The binder covers a face of the target built from β-strands, with loops and a helix around its edges and a mixture of hydrophobic and charged side chains. The target is a peptidase M28 domain-containing protein from a marine sediment metagenome, possibly just one domain of it, and the binder is a nanobody. All structures and binding effects here are computed, not measured.

Target: MTTKYILEGKTPKPVDNILEWGRWFETADRKVAYTKMWLDVNVSTVFLGLDHSFGRGTPILFETMIFGGKQDDYQERYHTWEEAEVGHKQACILSEGNFFEFLYTLLKVAFGPRAKKGD

Starting nanobody: EVQLLESGGGLVQAGDSLRLSCAASGRTSDVNIMGWFRQAPGKEREFVAAITRSGRRTYYADSVKGRFTISRDNAKNTVYLQMNSLKPEDTAIYYCAASVLGSSDEVLIRLYYDYWGQGTQVTVSS

Backbone model:
Amino acid sequence: MTTKYILEGKTPKPVDNILEWGRWFETADRKVAYTKMWLDVNVSTVFLGLDHSFGRGTPILFETMIFGGKQDDYQERYHTWEEAEVGHKQACILSEGNFFEFLYTLLKVAFGPRAKKGD
Amino acid sequence: EVQLLESGGGLVQAGDSLRLSCAASGRTSDVNIMGWFRQAPGKEREFVAAITRSGRRTYYADSVKGRFTISRDNAKNTVYLQMNSLKPEDTAIYYCAASVLGSSDEVLIRLYYDYWGQGTQVTVSS
Repeated sequence: MTTKYILEGKTPKPVDNILEWGRWFETADRKVAYTKMWLDVNVSTVFLGLDHSFGRGTPILFETMIFGGKQDDYQERYHTWEEAEVGHKQACILSEGNFFEFLYTLLKVAFGPRAKKGD
Repeated sequence: EVQLLESGGGLVQAGDSLRLSCAASGRTSDVNIMGWFRQAPGKEREFVAAITRSGRRTYYADSVKGRFTISRDNAKNTVYLQMNSLKPEDTAIYYCAASVLGSSDEVLIRLYYDYWGQGTQVTVSS
């Protein structure tokens, strides 16, 4: 029964020793994926090293966050590295909406009718 | 690739206030979390406060909650630590830190940052 994990390759391994866990974290690469999107939006998917199911069922060990844009503070969590990879791509697709919305707005302002009559 | 420069430290009396600044330069668009840590003589470096790039989330150590406020000015790429009701036990070197990956997790926000400033001394006399 443990809430702490390290990675061996892409596979989470439970660790009961807090010193072993801490030493691993000092040098470990926890990044599953990181993508810089348009309009100053970042999508970051990482290994947490801490089980967010708190020992109740399959461990929840990975997280995607979106920083910036319409989906700022977006959070999704996953059980496996492979699920996290899929989740990262889904978050990037979601974030693409910021660029397309910006482009639509720009085109509407540049070429659209004027909507200043109080709707 | 990100440089952090703290300022605003000094010597004050217990009960006084002080405001620290951390100016970020370089590839600042890569930074998703900024925070403050402190290290007193003979002690381990400890977490003080952190803020997300948007400012939407803030985090505080229990020992400073209610007395310290973290904020940011994105136009200046600067993060502030307003320290009120200072105590002698707040005496430390205060370090600014920045994280590229980031996390919303309460434990991880306290642990690993990619870039560090040189520190600024805060001394609170009784």

Numbering runs sequentially along each chain, without an antibody scheme. At the start, CDR1 lies by the target's Tyr34, Lys36 and Asn42, CDR2 faces its Asp72 and Asp73, and CDR3 spreads over the strands toward its Phe25 and Leu50. Edited residues always belong to the nanobody, and the partners they touch to the target. Each round is compared with the parent, the best design so far.

Round one puts serine in place of Asn32, a CDR1 residue that hydrogen-bonds to the target's Tyr34 and Asn42 and rests against Phe67. The model says this weakens the interface. Serine keeps only the Phe67 contact, probably because it is too short to reach the amide's partners.

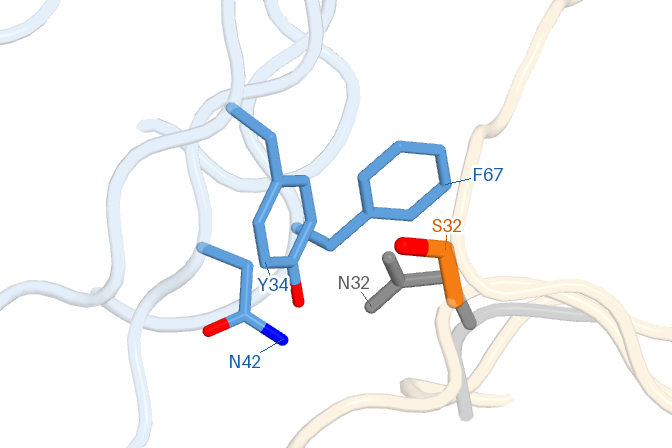
Serine in place of Asn32 near Tyr34, Asn42 and Phe67, with the old side chain gray, the new one orange and target residues blue. Dashes in these pictures mark polar contacts in a single prediction; only those that persist from model to model count as bonds in the text.

Round two tries tryptophan in place of Arg53, in CDR2, which hydrogen-bonds to the target backbone at Asp40 and Phe67. The edit compromises predicted affinity. Tryptophan finds no stable partner. Backbone carbonyls presumably suit a flexible hydrogen-bond donor better than a rigid ring.

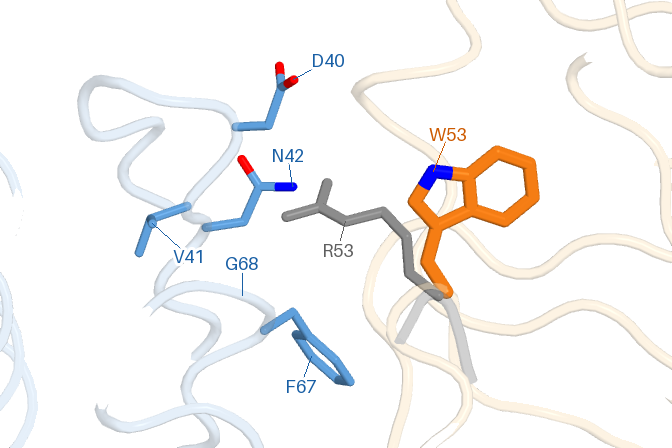
Tryptophan in place of Arg53, near the target's Asp40, Asn42 and Phe67.

Round three has two CDR3 edits: aspartate in place of Leu101, which lies against the target's Lys31, Tyr34 and Val46, and isoleucine in place of Val107, which touches Leu50. The variant is predicted to bind less strongly than the parent. Isoleucine still meets Leu50, but aspartate keeps only a backbone hydrogen bond to Ser44, and the nanobody's Val100 leaves Tyr34. Lost hydrophobic packing is the likely cost, though the edits are not separated.

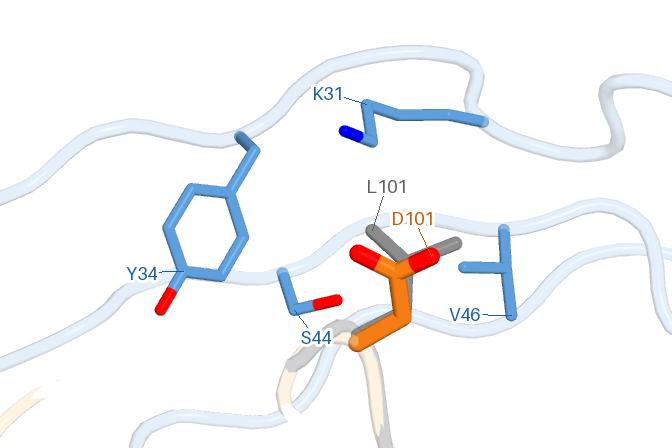
Aspartate in place of Leu101, near the target's Lys31, Tyr34, Ser44 and Val46.

Round four puts histidine in place of Arg56 and isoleucine in place of Arg57, removing CDR2 arginines that pair with the target's Asp72 and Asp73. It adds asparagine in place of Leu101, by Tyr34. The modelled interface is weaker. Histidine hydrogen-bonds to Asp72, isoleucine only grazes the target, and asparagine keeps Lys31 and Val46 but loses Tyr34 and Ser44. The missing salt bridges and poorer packing could both contribute.

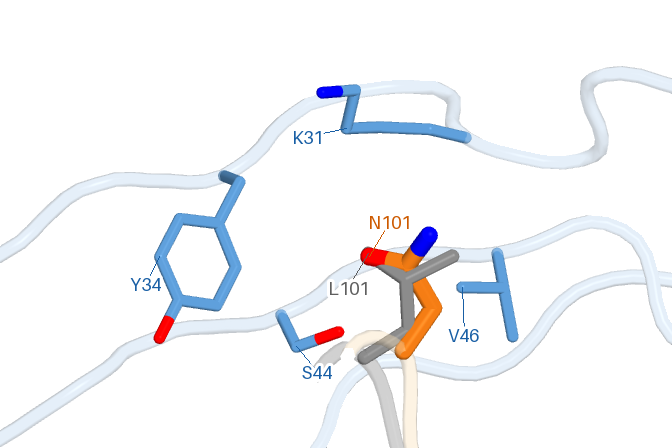
Asparagine in place of Leu101, near the target's Lys31, Tyr34, Ser44 and Val46.

Round five brings lysine in place of Ser54, which hydrogen-bonds to the target's Asp72, and tyrosine in place of Val107, beside Leu50. These edits leave predicted affinity about where it was, so the parent stays. Lysine forms a salt bridge with Asp40 and lies along Gly68 and Asp72, while tyrosine keeps Leu50. The new charge pair may merely replace the lost hydrogen bond.

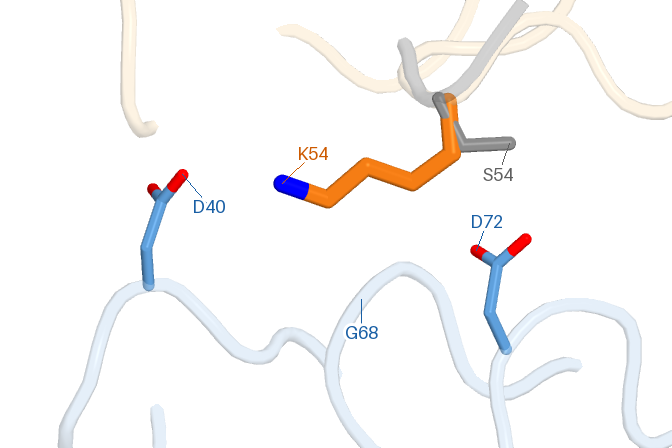
Lysine in place of Ser54, near the target's Asp40, Gly68 and Asp72.

Round six combines aspartate in place of Asn32, tyrosine in place of Leu101 and leucine in place of Asp105. The first two sites flank the target's Tyr34, and Asp105 hydrogen-bonds to its His52. Computed binding falls below the parent's. Aspartate preserves the hydrogen bonds of Asn32, but tyrosine loses Val46, and leucine trades His52 for Leu48 and Leu50. No single edit can be blamed.

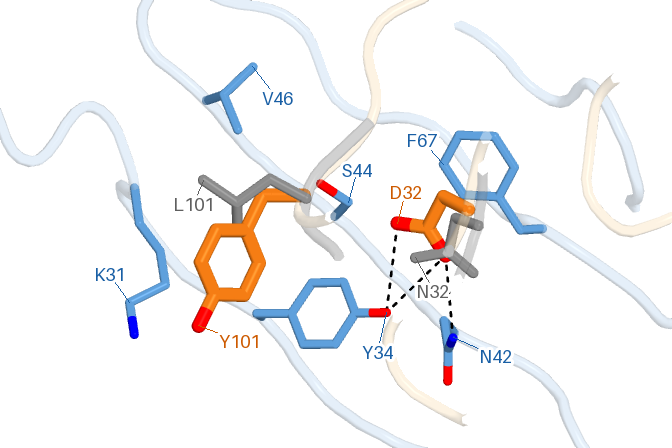
Tyrosine in place of Leu101 and aspartate in place of Asn32, near the target's Lys31, Tyr34, Asn42 and Val46.

Round seven puts phenylalanine in place of Leu108, a CDR3 residue touching the target's Phe25 and Leu48. The model says the interface is stronger, and this becomes the parent. The ring settles against different partners, Arg30 and Val46, and a flat aromatic face plausibly fits well between an arginine and a valine. Elsewhere, the nanobody's Ile33 reaches Phe67, and its Gly102 takes over the backbone bond to Ser44 from Leu101.

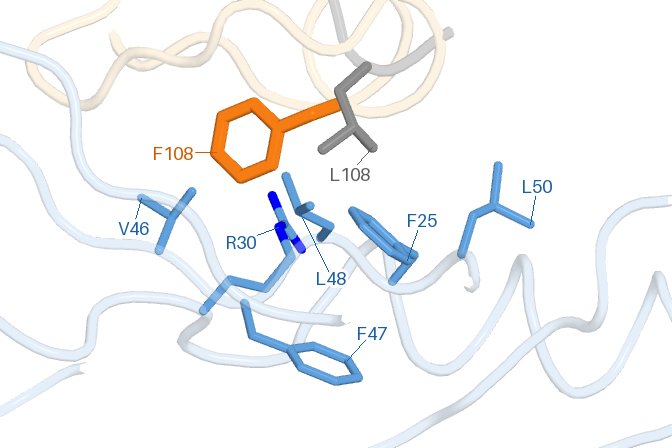
Phenylalanine in place of Leu108, near the target's Phe25, Arg30, Val46 and Leu48.

Round eight makes three CDR3 edits: alanine in place of Ser99, which has no steady partner, alanine in place of Val107, which touches the target's Trp21 and Leu50, and glycine in place of Tyr112, which lies on its Arg30. Predicted affinity rises, and all three are carried forward. Ala99 stays clear of the target, while Ala107 and Gly112 only brush it. The contacts do not explain the gain.

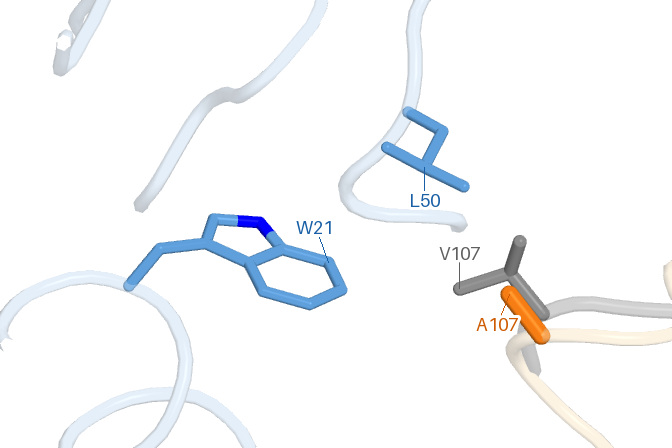
Alanine in place of Val107, near the target's Trp21 and Leu50.

Round nine tries threonine in place of Ser29, a CDR1 residue beside the target's Asp40 and Asn42, with tryptophan in place of Ala107, which just reaches Leu50. The variant is expected to bind more strongly than the parent and replaces it. Threonine keeps the serine's contacts and adds a hydrogen bond to Asp40, while tryptophan restores packing against Leu50. Either or both could account for the gain.

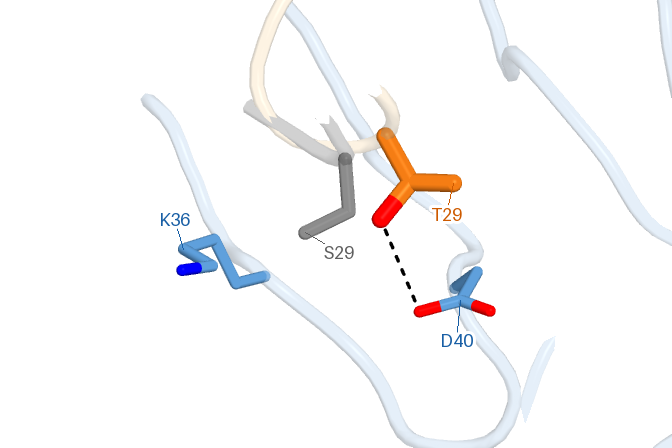
Threonine in place of Ser29, near the target's Lys36 and Asp40.

Round ten puts isoleucine in place of Asn32, lysine in place of Arg56 and phenylalanine in place of Val100. Asn32 and Val100 both meet the target's Tyr34, and Arg56 pairs with Asp72. The model predicts a much weaker interface. Lysine keeps the salt bridge, but isoleucine cannot hydrogen-bond to Tyr34 or Asn42, and phenylalanine hardly reaches Tyr34. A loosened hold around that tyrosine is a plausible cause.

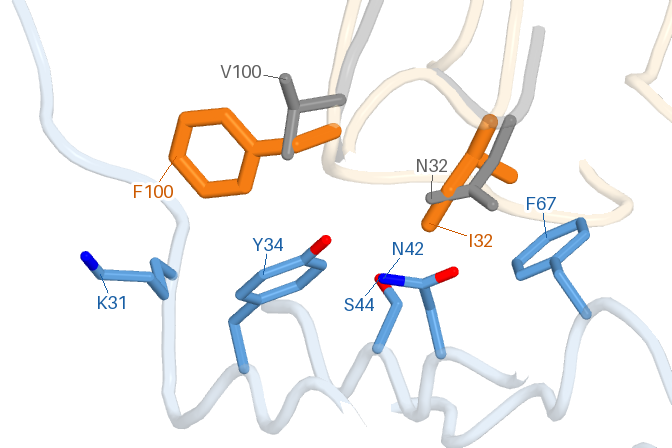
Isoleucine in place of Asn32 and phenylalanine in place of Val100, near the target's Tyr34, Asn42 and Phe67.

Round eleven tests glutamate in place of Val100, the CDR3 residue resting on the target's Tyr34. The edit spares predicted affinity, and the parent stays. Glutamate makes only glancing contact, which suggests that the valine's packing contributes little.

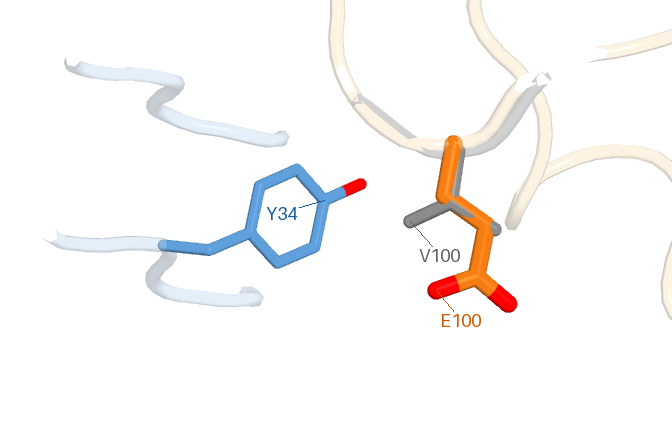
Glutamate in place of Val100, near the target's Tyr34.

Round twelve has asparagine in place of Asp30, which forms a salt bridge with the target's Lys36, and phenylalanine in place of Gly102, whose backbone bonds to Ser44. Modelled binding is far weaker than the parent's. The salt bridge becomes a neutral hydrogen bond, and phenylalanine reaches Met65 and Phe67 but loses Ser44. The ring may push the loop off the strand, although the lost charge could matter too.

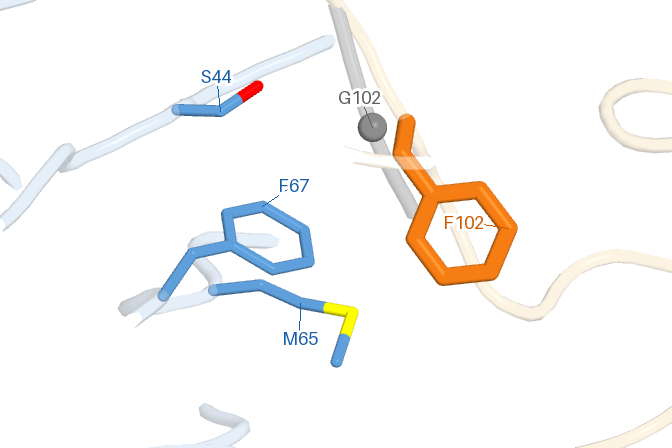
Phenylalanine in place of Gly102, near the target's Ser44, Met65 and Phe67.

Round thirteen puts asparagine in place of Arg57, the partner of the target's Asp73, and tyrosine in place of Phe108, which lies against Arg30 and Val46. The model says the interface weakens sharply. Asparagine scarcely reaches Asp73, though the nanobody's Arg56 picks up that salt bridge. Tyrosine keeps the ring's packing and adds Phe25, but backbone bonds from positions 108 and 111 to the target's Arg30 disappear. Either disturbance could be responsible.

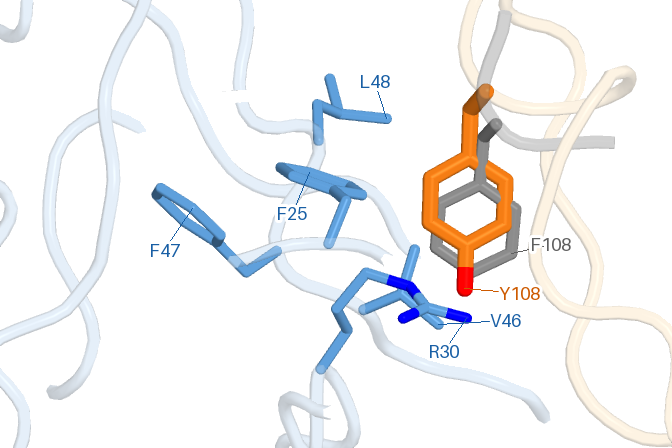
Tyrosine in place of Phe108, near the target's Phe25, Arg30 and Val46.

Round fourteen combines serine in place of Thr52, which grazes the target's Phe67, tyrosine in place of Arg56, which pairs with Asp72, and serine in place of Gly112, at the edge of Arg30. Predicted affinity drops. Ser52 has no lasting contact, and tyrosine touches Asp73 with no salt bridge to Asp72. Ser112 hydrogen-bonds to Arg30, but the nanobody's Phe108 loses its own bond there. The lost charge pair is one likely contributor.

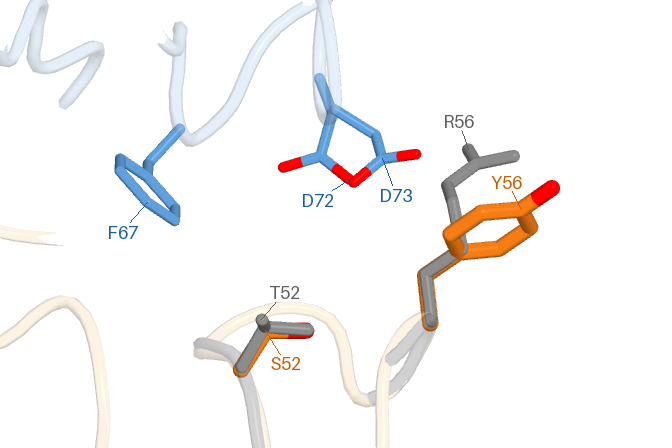
Tyrosine in place of Arg56 and serine in place of Thr52, near the target's Phe67, Asp72 and Asp73.

Round fifteen puts leucine in place of Ile33, histidine in place of Ser54 and aspartate in place of Phe108. The old residues meet the target's Phe67, its Asp72, and its Arg30 and Val46, respectively. The variant is predicted to bind far less strongly than the parent. Leucine loses Phe67, and histidine lies against Gly68 and Asp72 without the hydrogen bond. Aspartate forms a salt bridge with Arg30, which seems a poor exchange for aromatic packing, though the other edits may share the cost.

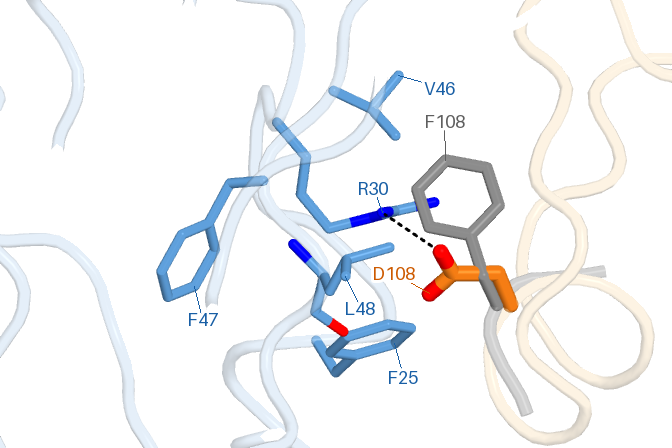
Aspartate in place of Phe108, near the target's Arg30, Val46 and Leu48.

Round sixteen tests serine in place of Thr52 alone, at the fringe of the target's Phe67. The modelled interface holds about level, and the parent stays. Serine makes no steady contact, so little seems to depend on this methyl group. That points to position 56 or 112 as the source of the loss in round fourteen.

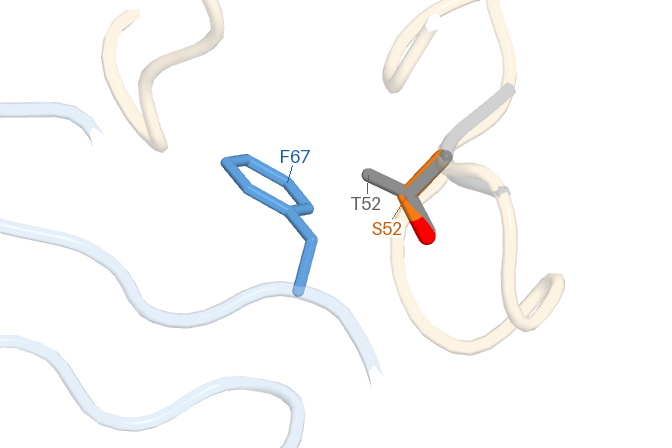
Serine in place of Thr52, near the target's Phe67.

Round seventeen edits CDR1 with glutamate in place of Thr29, histidine in place of Asn32 and leucine in place of Ile33. Between them, the old residues hold the target's Asp40, Asn42, Tyr34 and Phe67. Predicted affinity falls steeply, and the model cannot place the nanobody reliably, so there are no contacts to interpret. Repulsion between the glutamate and Asp40 is only a guess.

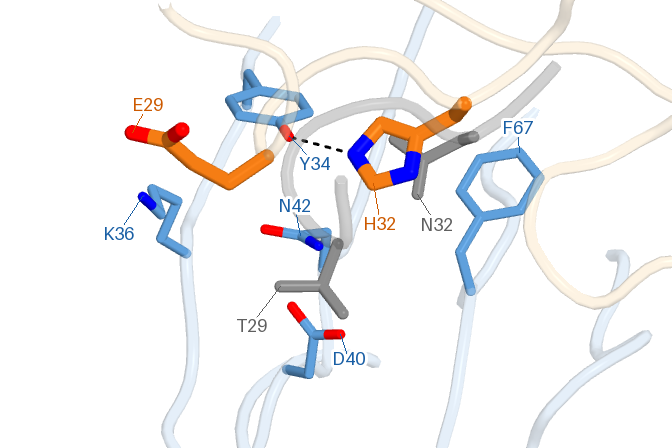
Histidine in place of Asn32 and glutamate in place of Thr29, near the target's Tyr34, Asp40, Asn42 and Phe67.

Round eighteen pairs threonine in place of Asn32, the hydrogen-bond partner of the target's Tyr34 and Asn42, with tryptophan in place of Phe108, by Arg30 and Val46. The variant is expected to bind about as strongly as the parent, which stays. Threonine, like serine earlier, keeps only Phe67. Tryptophan retains the phenylalanine's contacts, extends to Leu48 and hydrogen-bonds to the backbone of Phe47. A gain at 108 may offset a loss at 32, but neither edit is tested alone.

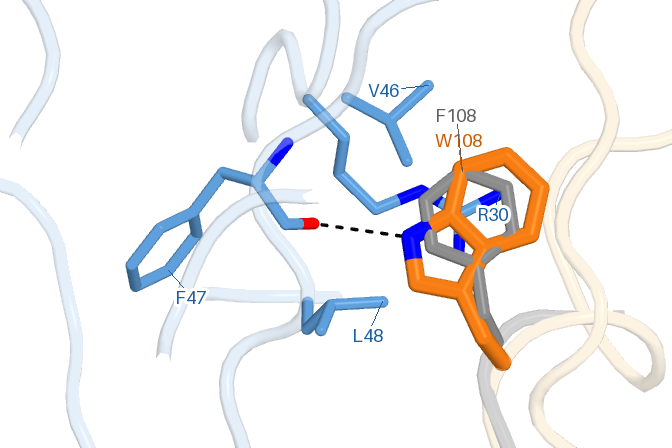
Tryptophan in place of Phe108, near the target's Arg30, Val46, Phe47 and Leu48.

The best design overall is the one from round nine, which differs from the start by Thr29, Ala99, Trp107, Phe108 and Gly112. It is predicted to bind far better than the start, with a confidently modelled interface.

Final nanobody: EVQLLESGGGLVQAGDSLRLSCAASGRTTDVNIMGWFRQAPGKEREFVAAITRSGRRTYYADSVKGRFTISRDNAKNTVYLQMNSLKPEDTAIYYCAAAVLGSSDEWFIRLGYDYWGQGTQVTVSS

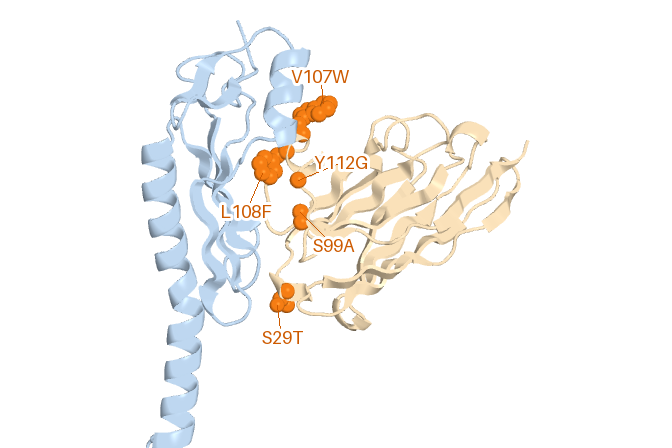
The final complex, with the target pale blue, the nanobody pale orange and the side chains that differ from the start as orange spheres.

The predictions favor an aromatic ring at nanobody position 108, against the target's Arg30 and Val46. Phenylalanine there is the only gain traced to a single edit, and tryptophan looks compatible. They also favor Asn32 bonding to the target's Tyr34 and Asn42, and Arg53 reaching the target backbone at Asp40, since a lone replacement of either lowers predicted binding.

Combined edits give softer support to leucine at 101, glycine at 102, Asp30 opposite the target's Lys36, and arginines at 56 and 57 facing its Asp72 and Asp73. Threonine at 29 and tryptophan at 107 are favored as a pair, while positions 52 and 100 tolerate at least some change. The predictions argue against bulky rings at 53 or 102, against removing the CDR2 charges, and against trading hydrophobic packing at 101 or 108 for a carboxylate, even when that brings a new salt bridge.